# A nanobody at the strand and helix of a DUF5615 protein

The starting design is a 124-residue nanobody whose CDR2 lies along a strand of the target, a bacterial DUF5615 domain-containing protein, while its CDR3 rests on a nearby helix. All structures and effects described here come from computation, not from experiment.

Target sequence: MRLLFDHNMSPRLVRSLSDLYPDSSHVSLVGLATADDRTVWQYAQTHDYIIVTKDSDFSDINVLLGFPPKTLWLRLGNCTTGDIERALRNGHMAITNFAADPTIGTLELFE

Starting nanobody: QVQLVETGGGLVQPGGSLRLSCTASGFTFSEYNMNWVRQAPGKGLEWLSGIYSNGRIRSYADSVKGRFTISRDNAKNTLYLQMNSLQPDDTAVYFCARSHPNTYTISLSNIAYWGQGTQVTVSS

Computed backbone of the complex, before any changes:
């Protein structure tokens, strides 16, 4: 599975997580840095990404339009890029199982 | 003996709220992923939500996202489901359910033990 990071996260996550999440990207690296959420959603659907976000907008879109694409919603509070990387590393097995489960469209990670 | 006892069901008007509790015994609650599942009259089982053993990873079925909140208190061996904005289609028996040991998933396919359930009825 591969991740698409939303604009409010550092694109450094793509490189720093490439060992566990190869072929991931960031909206700024695919020309969507200023795109609206619906455009990002459609891009993720077409290119088989899981959207990684810190806010509820993509979860709301997921309710309205379904999945794919799936949404990984980070509810980590005040967090650094390092905290996000650690959460995604620690959760790798759960996220892998989530990616493979055809019945679940959103996974929420808490601090 | 694994036991899961659900409480907090009842009759509520549309738009109302209920909080379900599930008290666990007979196992080390803090080591297991937990789930809520419901069965509406004449329907099959519907997985609603799951929560990992440490409480930090949670998931919801689309039908309940934004309205229901799963949580747990490992010190009290208790699982919770806060249900808001209830509608008549939420009428069902609600079950507390424990996942198989050593699983990394929260979904209907990984459920090993079930409580007896608590009835929730939403009617105008």
């Amino acid at each position: 599975m591969r991740l698409l990071f939303d604009h409010n996260m550092s694109p450094r996550l793509v490189r720093s997580l490439s060992d566990l999440y190869p072929d991931s990207s960031h909206v700024s690296l695919v020309g969507l840095a200023t795109a609206d959420d619906r455009t990002v959603w459609q891009y993720a659907q077409t290119h088989d990404y899981i959207i990684v976000t810190k806010d509820s907008d993509f979860s709301d879109i997921n309710v309205l339009l379904g999945f794919p694409p799936k949404t990984l919603w980070l509810r980590l509070g005040n967090c650094t890029t390092g905290d996000i990387e650690r959460a995604l590393r620690n959760g790798h097995m759960a996220i892998t199982n989530f990616a493979a489960d055809p019945t679940i469209g959103t996974l929420e990670l808490f601090e | 003996q694994v036991q899961l006892v659900e409480t907090g069901g009842g009759l509520v008007q549309p738009g109302g709220s209920l909080r379900l509790s599930c008290t666990a015994s007979g196992f080390t609650f803090s080591e297991y992923n937990m789930n809520w599942v419901r069965q509406a009259p004449g329907k099959g089982l519907e997985w609603l939500s799951g929560i990992y053993s440490n409480g930090r990873i949670r998931s919801y079925a689309d039908s309940v996202k934004g309205r229901f909140t799963i949580s747990r208190d490992n010190a009290k061996n208790t699982l919770y489901l806060q249900m808001n904005s209830l509608q008549p289609d939420d009428t069902a028996v609600y079950f507390c359910a424990r996942s198989h040991p050593n699983t990394y998933t929260i979904s209907l396919s990984n459920i090993a033990y079930w409580g007896q359930g608590t009835q929730v009825t939403v009617s105008s």

Numbering is sequential along each chain and follows no antibody scheme. Binder Arg56 and Arg58 form main-chain hydrogen bonds with target Phe110 and Glu108, as paired β-strands do. In the framework, Trp47 meets target Ile104, Tyr60 meets target Glu108, and Lys65 reaches target Asn62, Val63 and Thr106. Each mutant is built on and compared with the reference, the best design up to that point.

## Contacts of the CDR2 and CDR3 loops

Tyr52Trp enlarges a CDR2 ring that rests on target Ala94. The mutant behaves as a compromised binder in the prediction and is set aside. It has no reliable placement, so its contacts are unknown, but the indole may be too bulky beside the helix.

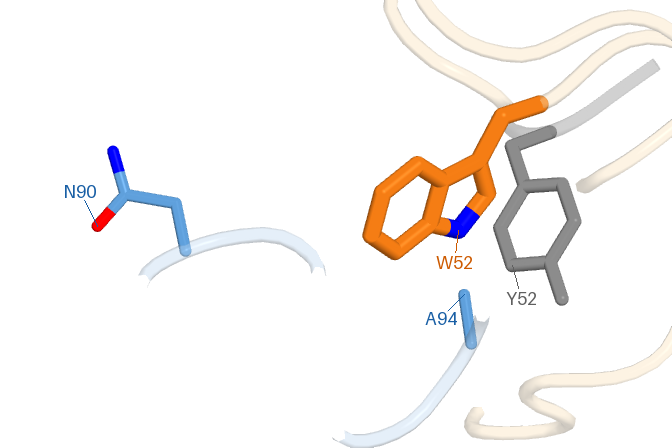
Tyr52Trp beside target Asn90 and Ala94, with the old side chain gray, the new one orange and target residues blue. The close-ups each come from a single predicted structure, whose polar contacts are dashed; only those that persist from model to model count as bonds in the text.

Tyr104Leu + Ile106Phe alters CDR3, where Tyr104 leans on target Met93 and Ile106 grazes target Ile104. Against the reference, this binder shows a large loss of predicted affinity. Its position is uncertain, and neither swap can be blamed alone.

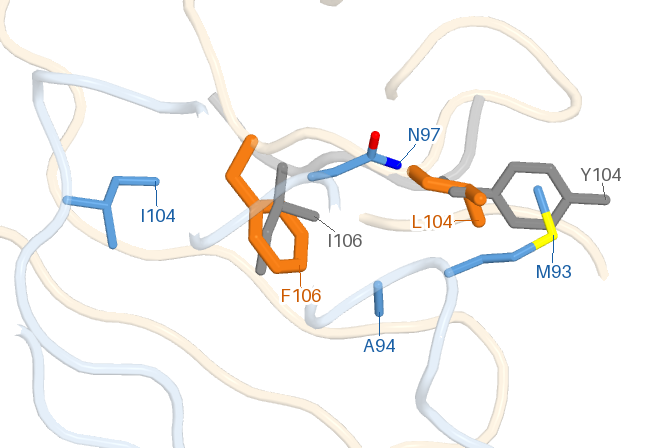
Tyr104Leu + Ile106Phe with target Met93, Ala94, Asn97 and Ile104.

Ile57Leu reshapes a side chain nestled among target Ala94, Leu107 and Leu109. Upon this swap, the complex is predicted to form less readily. No dependable geometry emerges, but since size and hydrophobicity are preserved, shape probably matters here.

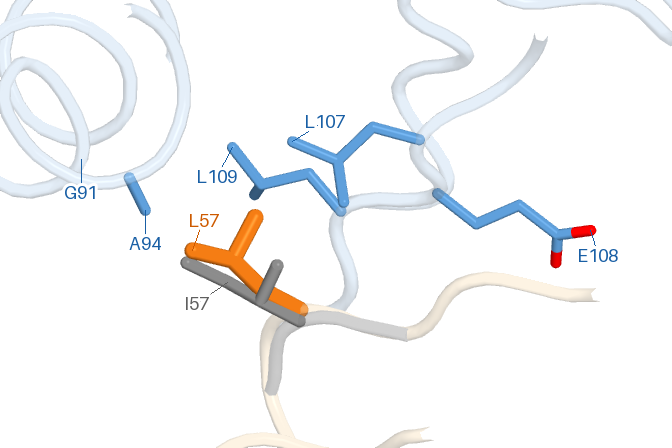
Ile57Leu among target Ala94, Leu107 and Leu109.

Arg58Lys + Ile106Leu replaces the arginine that pairs with target Glu108 and lies against target Phe110, along with the isoleucine skimming target Ile104. Introduced into the reference, the pair impairs modelled binding and leaves the pose unresolved. Keeping the charge and hydrophobic character of these positions is apparently not enough.

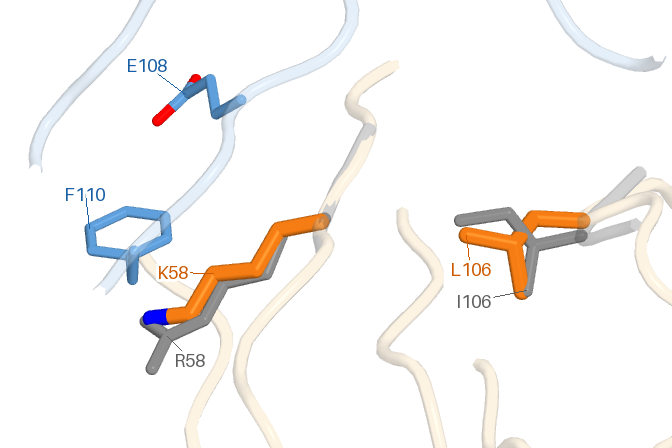
Arg58Lys + Ile106Leu with target Glu108 and Phe110.

Ile57Val trims a carbon from the residue facing target Ala94, Leu107 and Leu109. The mutant is computed to be a severely compromised binder, with no trustworthy placement. Together with the leucine result, this suggests that the patch needs both the reach and the branching of isoleucine.

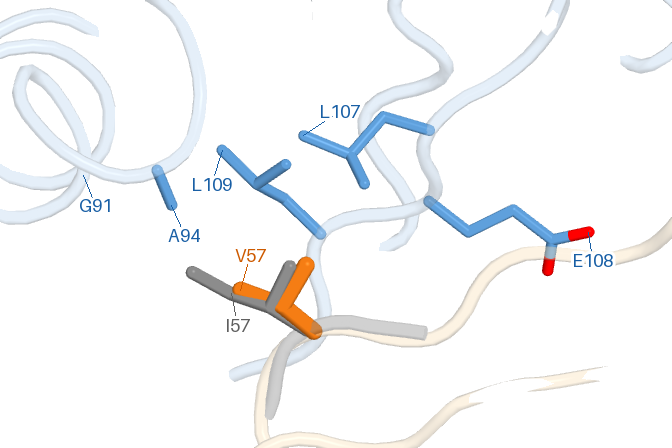
Ile57Val, overlaid on the reference pose, with target Ala94, Leu107 and Leu109.

Arg56Lys changes the residue that pairs with target Phe110 and lies against both it and target Glu111. Compared with the reference, the binder gains predicted affinity and becomes the new reference. Lysine keeps the main-chain bond and the Glu111 contact but no longer leans on Phe110. A slimmer cation may suit the target's acidic end, though the contacts do not clearly explain the gain.

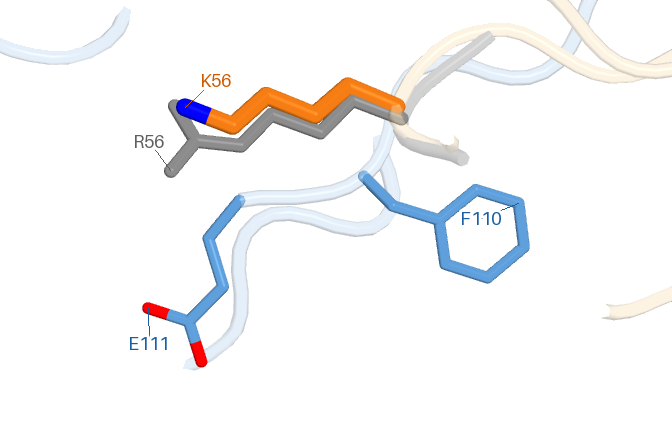
Arg56Lys beside target Phe110 and Glu111.

Tyr104Glu + Ser107Gly returns to CDR3. In the reference, Tyr104 touches target Met93 and bonds through its backbone to target Asn97, while Ser107 brushes target Asp101, Thr103 and Ile104. With these swaps, the complex is expected to form more readily, and both are carried forward. Glu104 keeps the tyrosine's contacts, and Gly107 makes no lasting contact. A more soluble side chain or a freer loop could help, but the two cannot be separated.

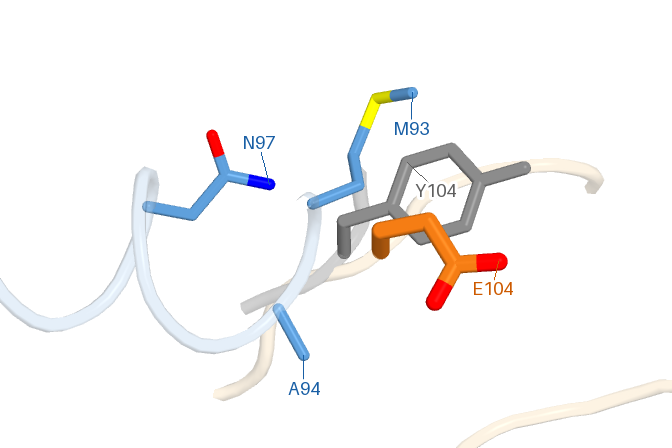
Tyr104Glu beside target Met93, Ala94 and Asn97.

## The CDR2 strand pairing

Arg58Pro alters the residue bonded to the backbone of target Glu108 and resting on target Phe110. The swap sharply impairs predicted binding, and no credible pose results. Proline lacks an amide hydrogen and restricts the backbone, so it probably disrupts the strand pairing.

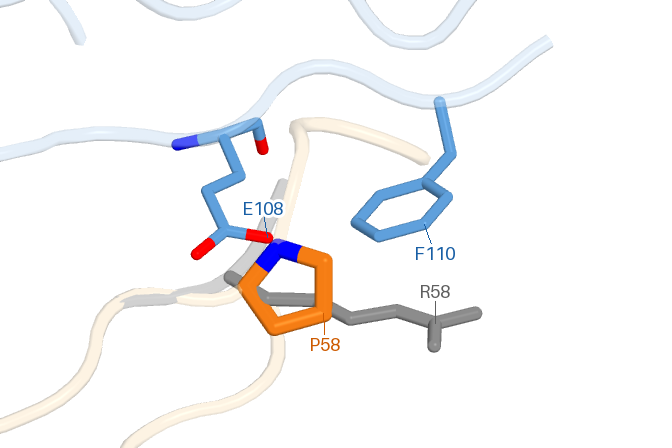
Arg58Pro, overlaid on the reference pose, with target Glu108 and Phe110.

Arg58Tyr + Ser59Tyr replaces that same arginine and the serine that hydrogen-bonds to the backbone of target Thr106. The mutant is modelled as a much poorer binder and cannot be placed reliably. Adjacent rings may crowd the paired strands.

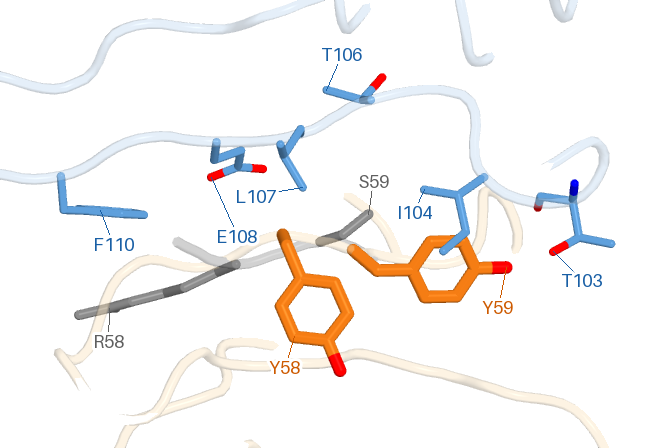
Arg58Tyr + Ser59Tyr, overlaid on the reference pose, with target Ile104, Thr106, Glu108 and Phe110.

Tyr52Ser + Ser59His shrinks the ring on target Ala94 and enlarges the serine bonded to target Thr106. Relative to the reference, computed affinity falls steeply. The new contacts are uncertain; lost helix packing, a disturbed serine bond or both could be responsible.

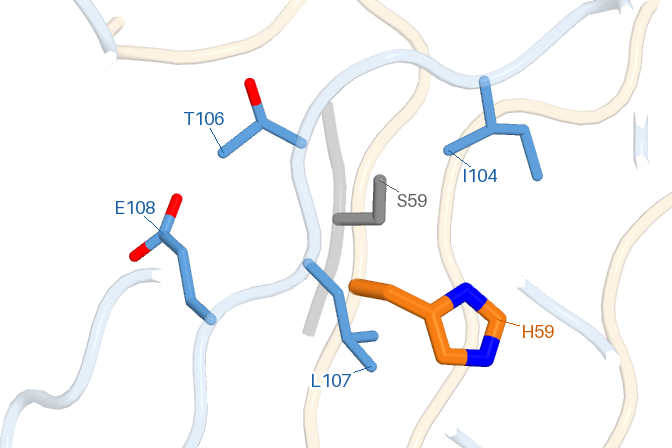
Ser59His near target Ile104, Thr106, Leu107 and Glu108.

## CDR3 against the target helix

Thr105Asn exchanges one small polar residue for another against target Asn97. Upon the swap, the modelled complex forms about as readily, and the reference stands. Asparagine meets the same residue, suggesting that threonine's particular shape is dispensable.

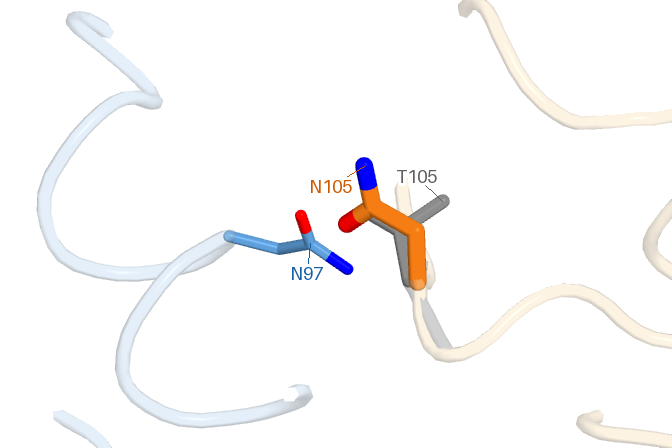
Thr105Asn beside target Asn97.

Thr105Ala + Ala112Asp shortens that neighbor of target Asn97 and adds an acid at a position with no persistent target contact. The combination boosts predicted binding and becomes the reference. Ala105 still meets Asn97, so a methyl group seems sufficient there, while Asp112 stays uninvolved. The contacts do not reveal which swap supplies the gain.

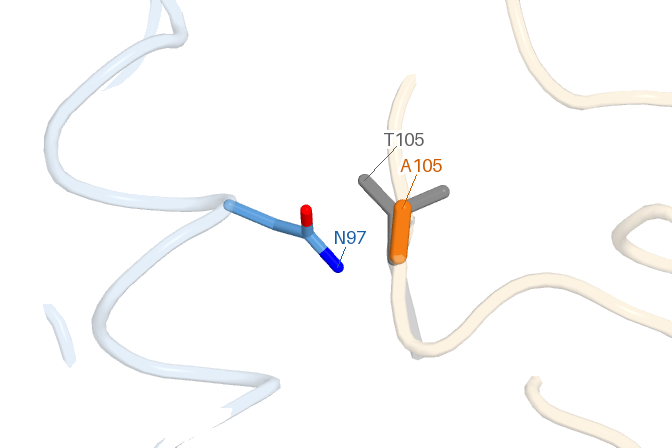
Thr105Ala beside target Asn97.

## The target's terminal strand and the CDR3 rim

Lys56Tyr + Ile57Phe replaces the lysine beside target Phe110 and Glu111 and the isoleucine now resting on target Leu107 and Leu109. The mutant behaves as a greatly weakened binder in the prediction. Tyr56 keeps the lysine's contacts and also leans on Phe110, while Phe57 additionally reaches target Gly91 and Ile95. Broader contact need not mean better fit, and the phenyl ring may overfill the space between strand and helix.

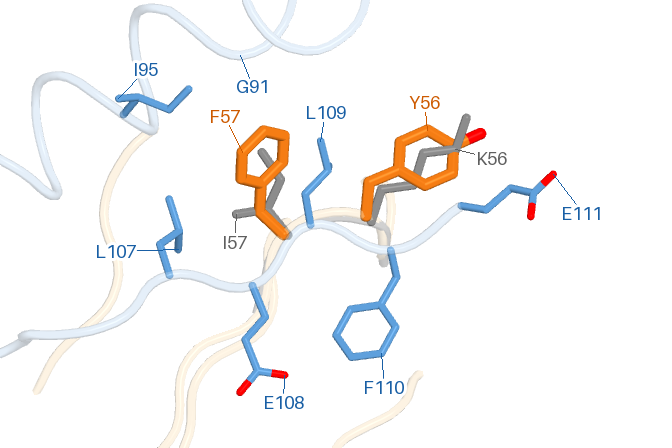
Lys56Tyr + Ile57Phe with target Gly91, Ile95 and Leu107 through Glu111.

Lys56Arg restores the original residue beside target Phe110 and Glu111. The binder shows essentially no change in predicted affinity, and lysine stays. Arginine makes the same main-chain bond and Glu111 contact, so lysine's earlier advantage may depend on the surrounding sequence.

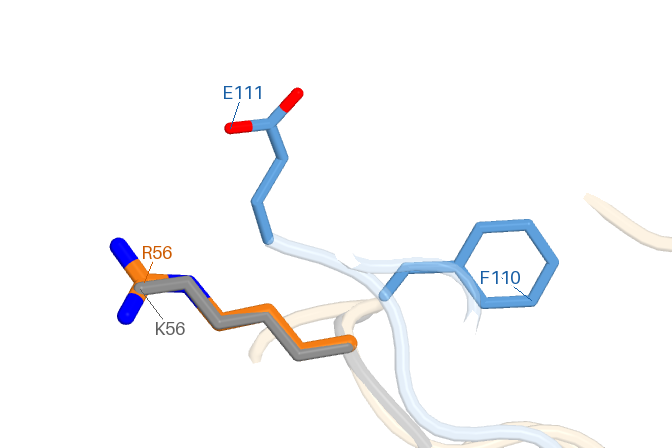
Lys56Arg beside target Phe110 and Glu111.

Lys56Trp + Arg58Tyr puts aromatics at the positions paired with target Phe110 and Glu108. With both swaps, the complex is predicted to form far less readily, and its arrangement is unclear. Added bulk, or the loss of positive charge near target Glu108 and Glu111, may be the cause.

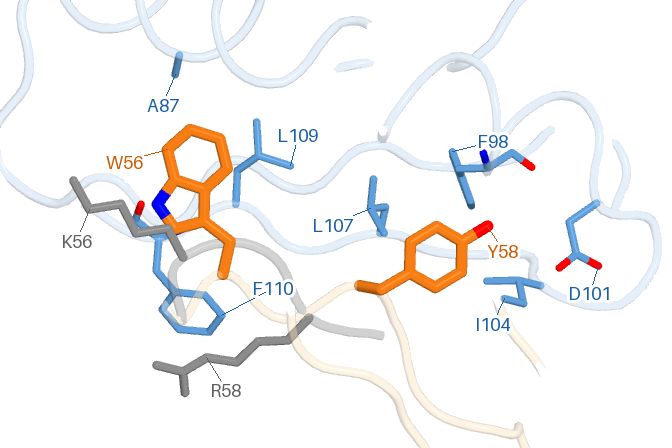
Lys56Trp + Arg58Tyr, overlaid on the reference pose, with target residues including Leu107, Leu109 and Phe110.

Lys56Val + Ser59Thr introduces β-branching at the residues bonded to target Phe110 and Thr106. Placed in the reference, the pair strongly impairs computed binding and yields no settled pose. Although both residues generally favor strands, valine removes a charge and threonine's extra methyl may crowd the serine site.

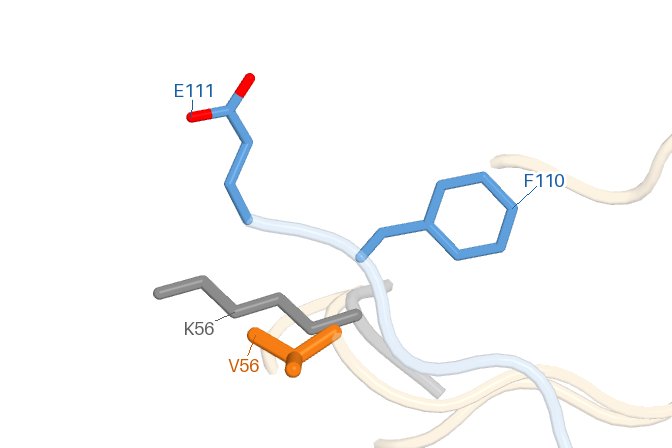
Lys56Val beside target Phe110 and Glu111.

Ile106Leu, now on its own, changes a CDR3 residue in glancing contact with target Asp101 and Ile104. The mutant is predicted to be a poorer binder. Leucine retains only the light touch on Asp101. Such faint contacts explain little, and an effect on loop shape is possible.

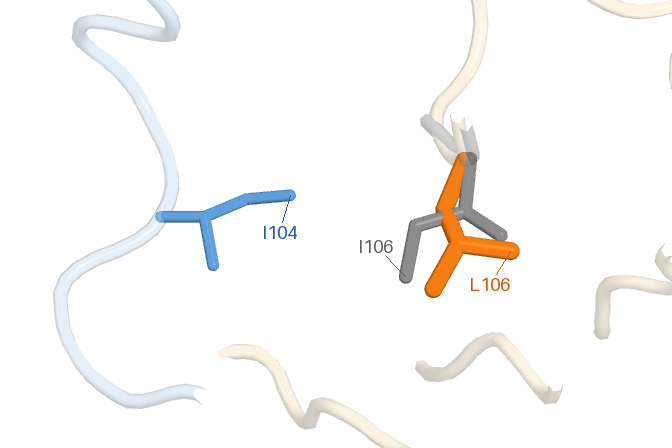
Ile106Leu near target Ile104.

Arg58Asn + Ser59Tyr changes the residues bonded to target Glu108 and Thr106. Against the reference, the binder shows a large drop in expected affinity and has no well-defined position. Every mutant that enlarges Ser59 fares badly, which suggests a tight site, although each also carries a second swap.

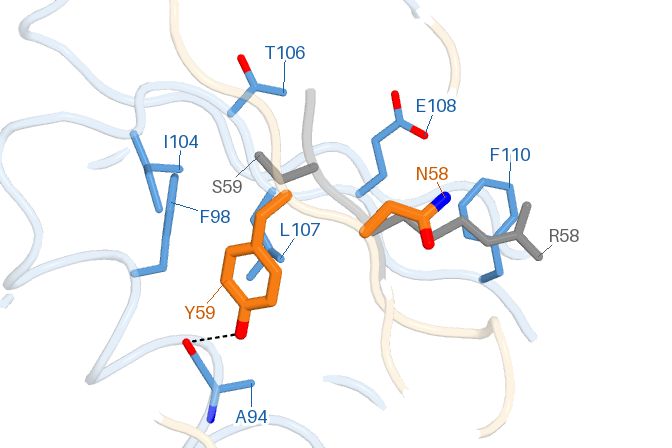
Arg58Asn + Ser59Tyr with target Phe98, Thr106, Glu108 and Phe110.

Lys56Trp + Arg58Ile places hydrophobic residues at the positions paired with target Phe110 and Glu108. Upon these swaps, the modelled complex forms much less readily. The main-chain bonds persist and both side chains lie against Phe110, while Trp56 trades target Glu111 for target Asn90. Strand pairing alone thus seems insufficient, and the lost positive charges may matter.

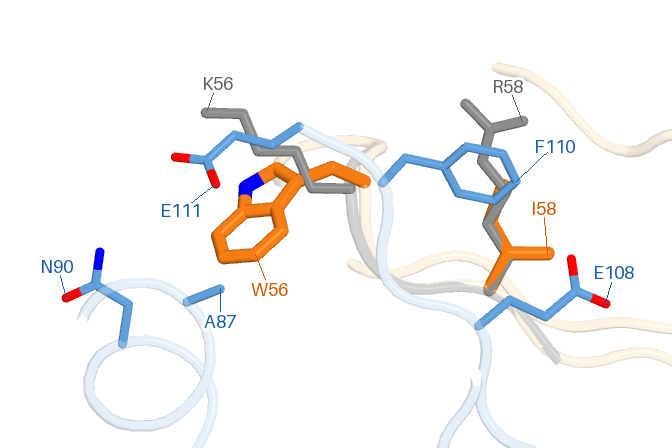
Lys56Trp + Arg58Ile with target Asn90, Glu108, Phe110 and Glu111.

## The interface as a whole

The best design carries Arg56Lys + Tyr104Glu + Thr105Ala + Ser107Gly + Ala112Asp. It is predicted to bind far better than the starting nanobody, and its interface is modelled with moderate confidence.

Final nanobody: QVQLVETGGGLVQPGGSLRLSCTASGFTFSEYNMNWVRQAPGKGLEWLSGIYSNGKIRSYADSVKGRFTISRDNAKNTLYLQMNSLQPDDTAVYFCARSHPNTEAIGLSNIDYWGQGTQVTVSS

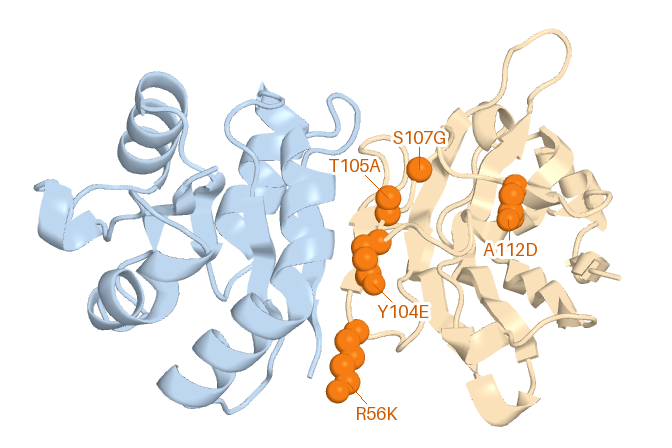
The final complex, with the target pale blue, the binder pale orange and side chains that differ from the start as orange spheres.

The predictions favor a binder whose CDR2 backbone pairs with target Glu108 and Phe110, supported by framework Trp47, Tyr60 and Lys65, which remain untested. The pairing positions do best with positive side chains: lysine or arginine at 56, and arginine at 58. Between them, isoleucine at 57 best suits target Leu107 and Leu109. Tyrosine is preferred at 52 against target Ala94, and a small serine at 59 appears to suit the bond to target Thr106.

CDR3 allows more freedom. Binder Glu104 and Ala105 maintain the helix contacts, each favored together with its partner swap to Gly107 or Asp112, while position 106 does best as isoleucine. The predictions disfavor proline in the paired strand, added aromatic bulk across binder positions 56 to 59, combinations that strip the positive charges there, and even conservative replacements of Ile57.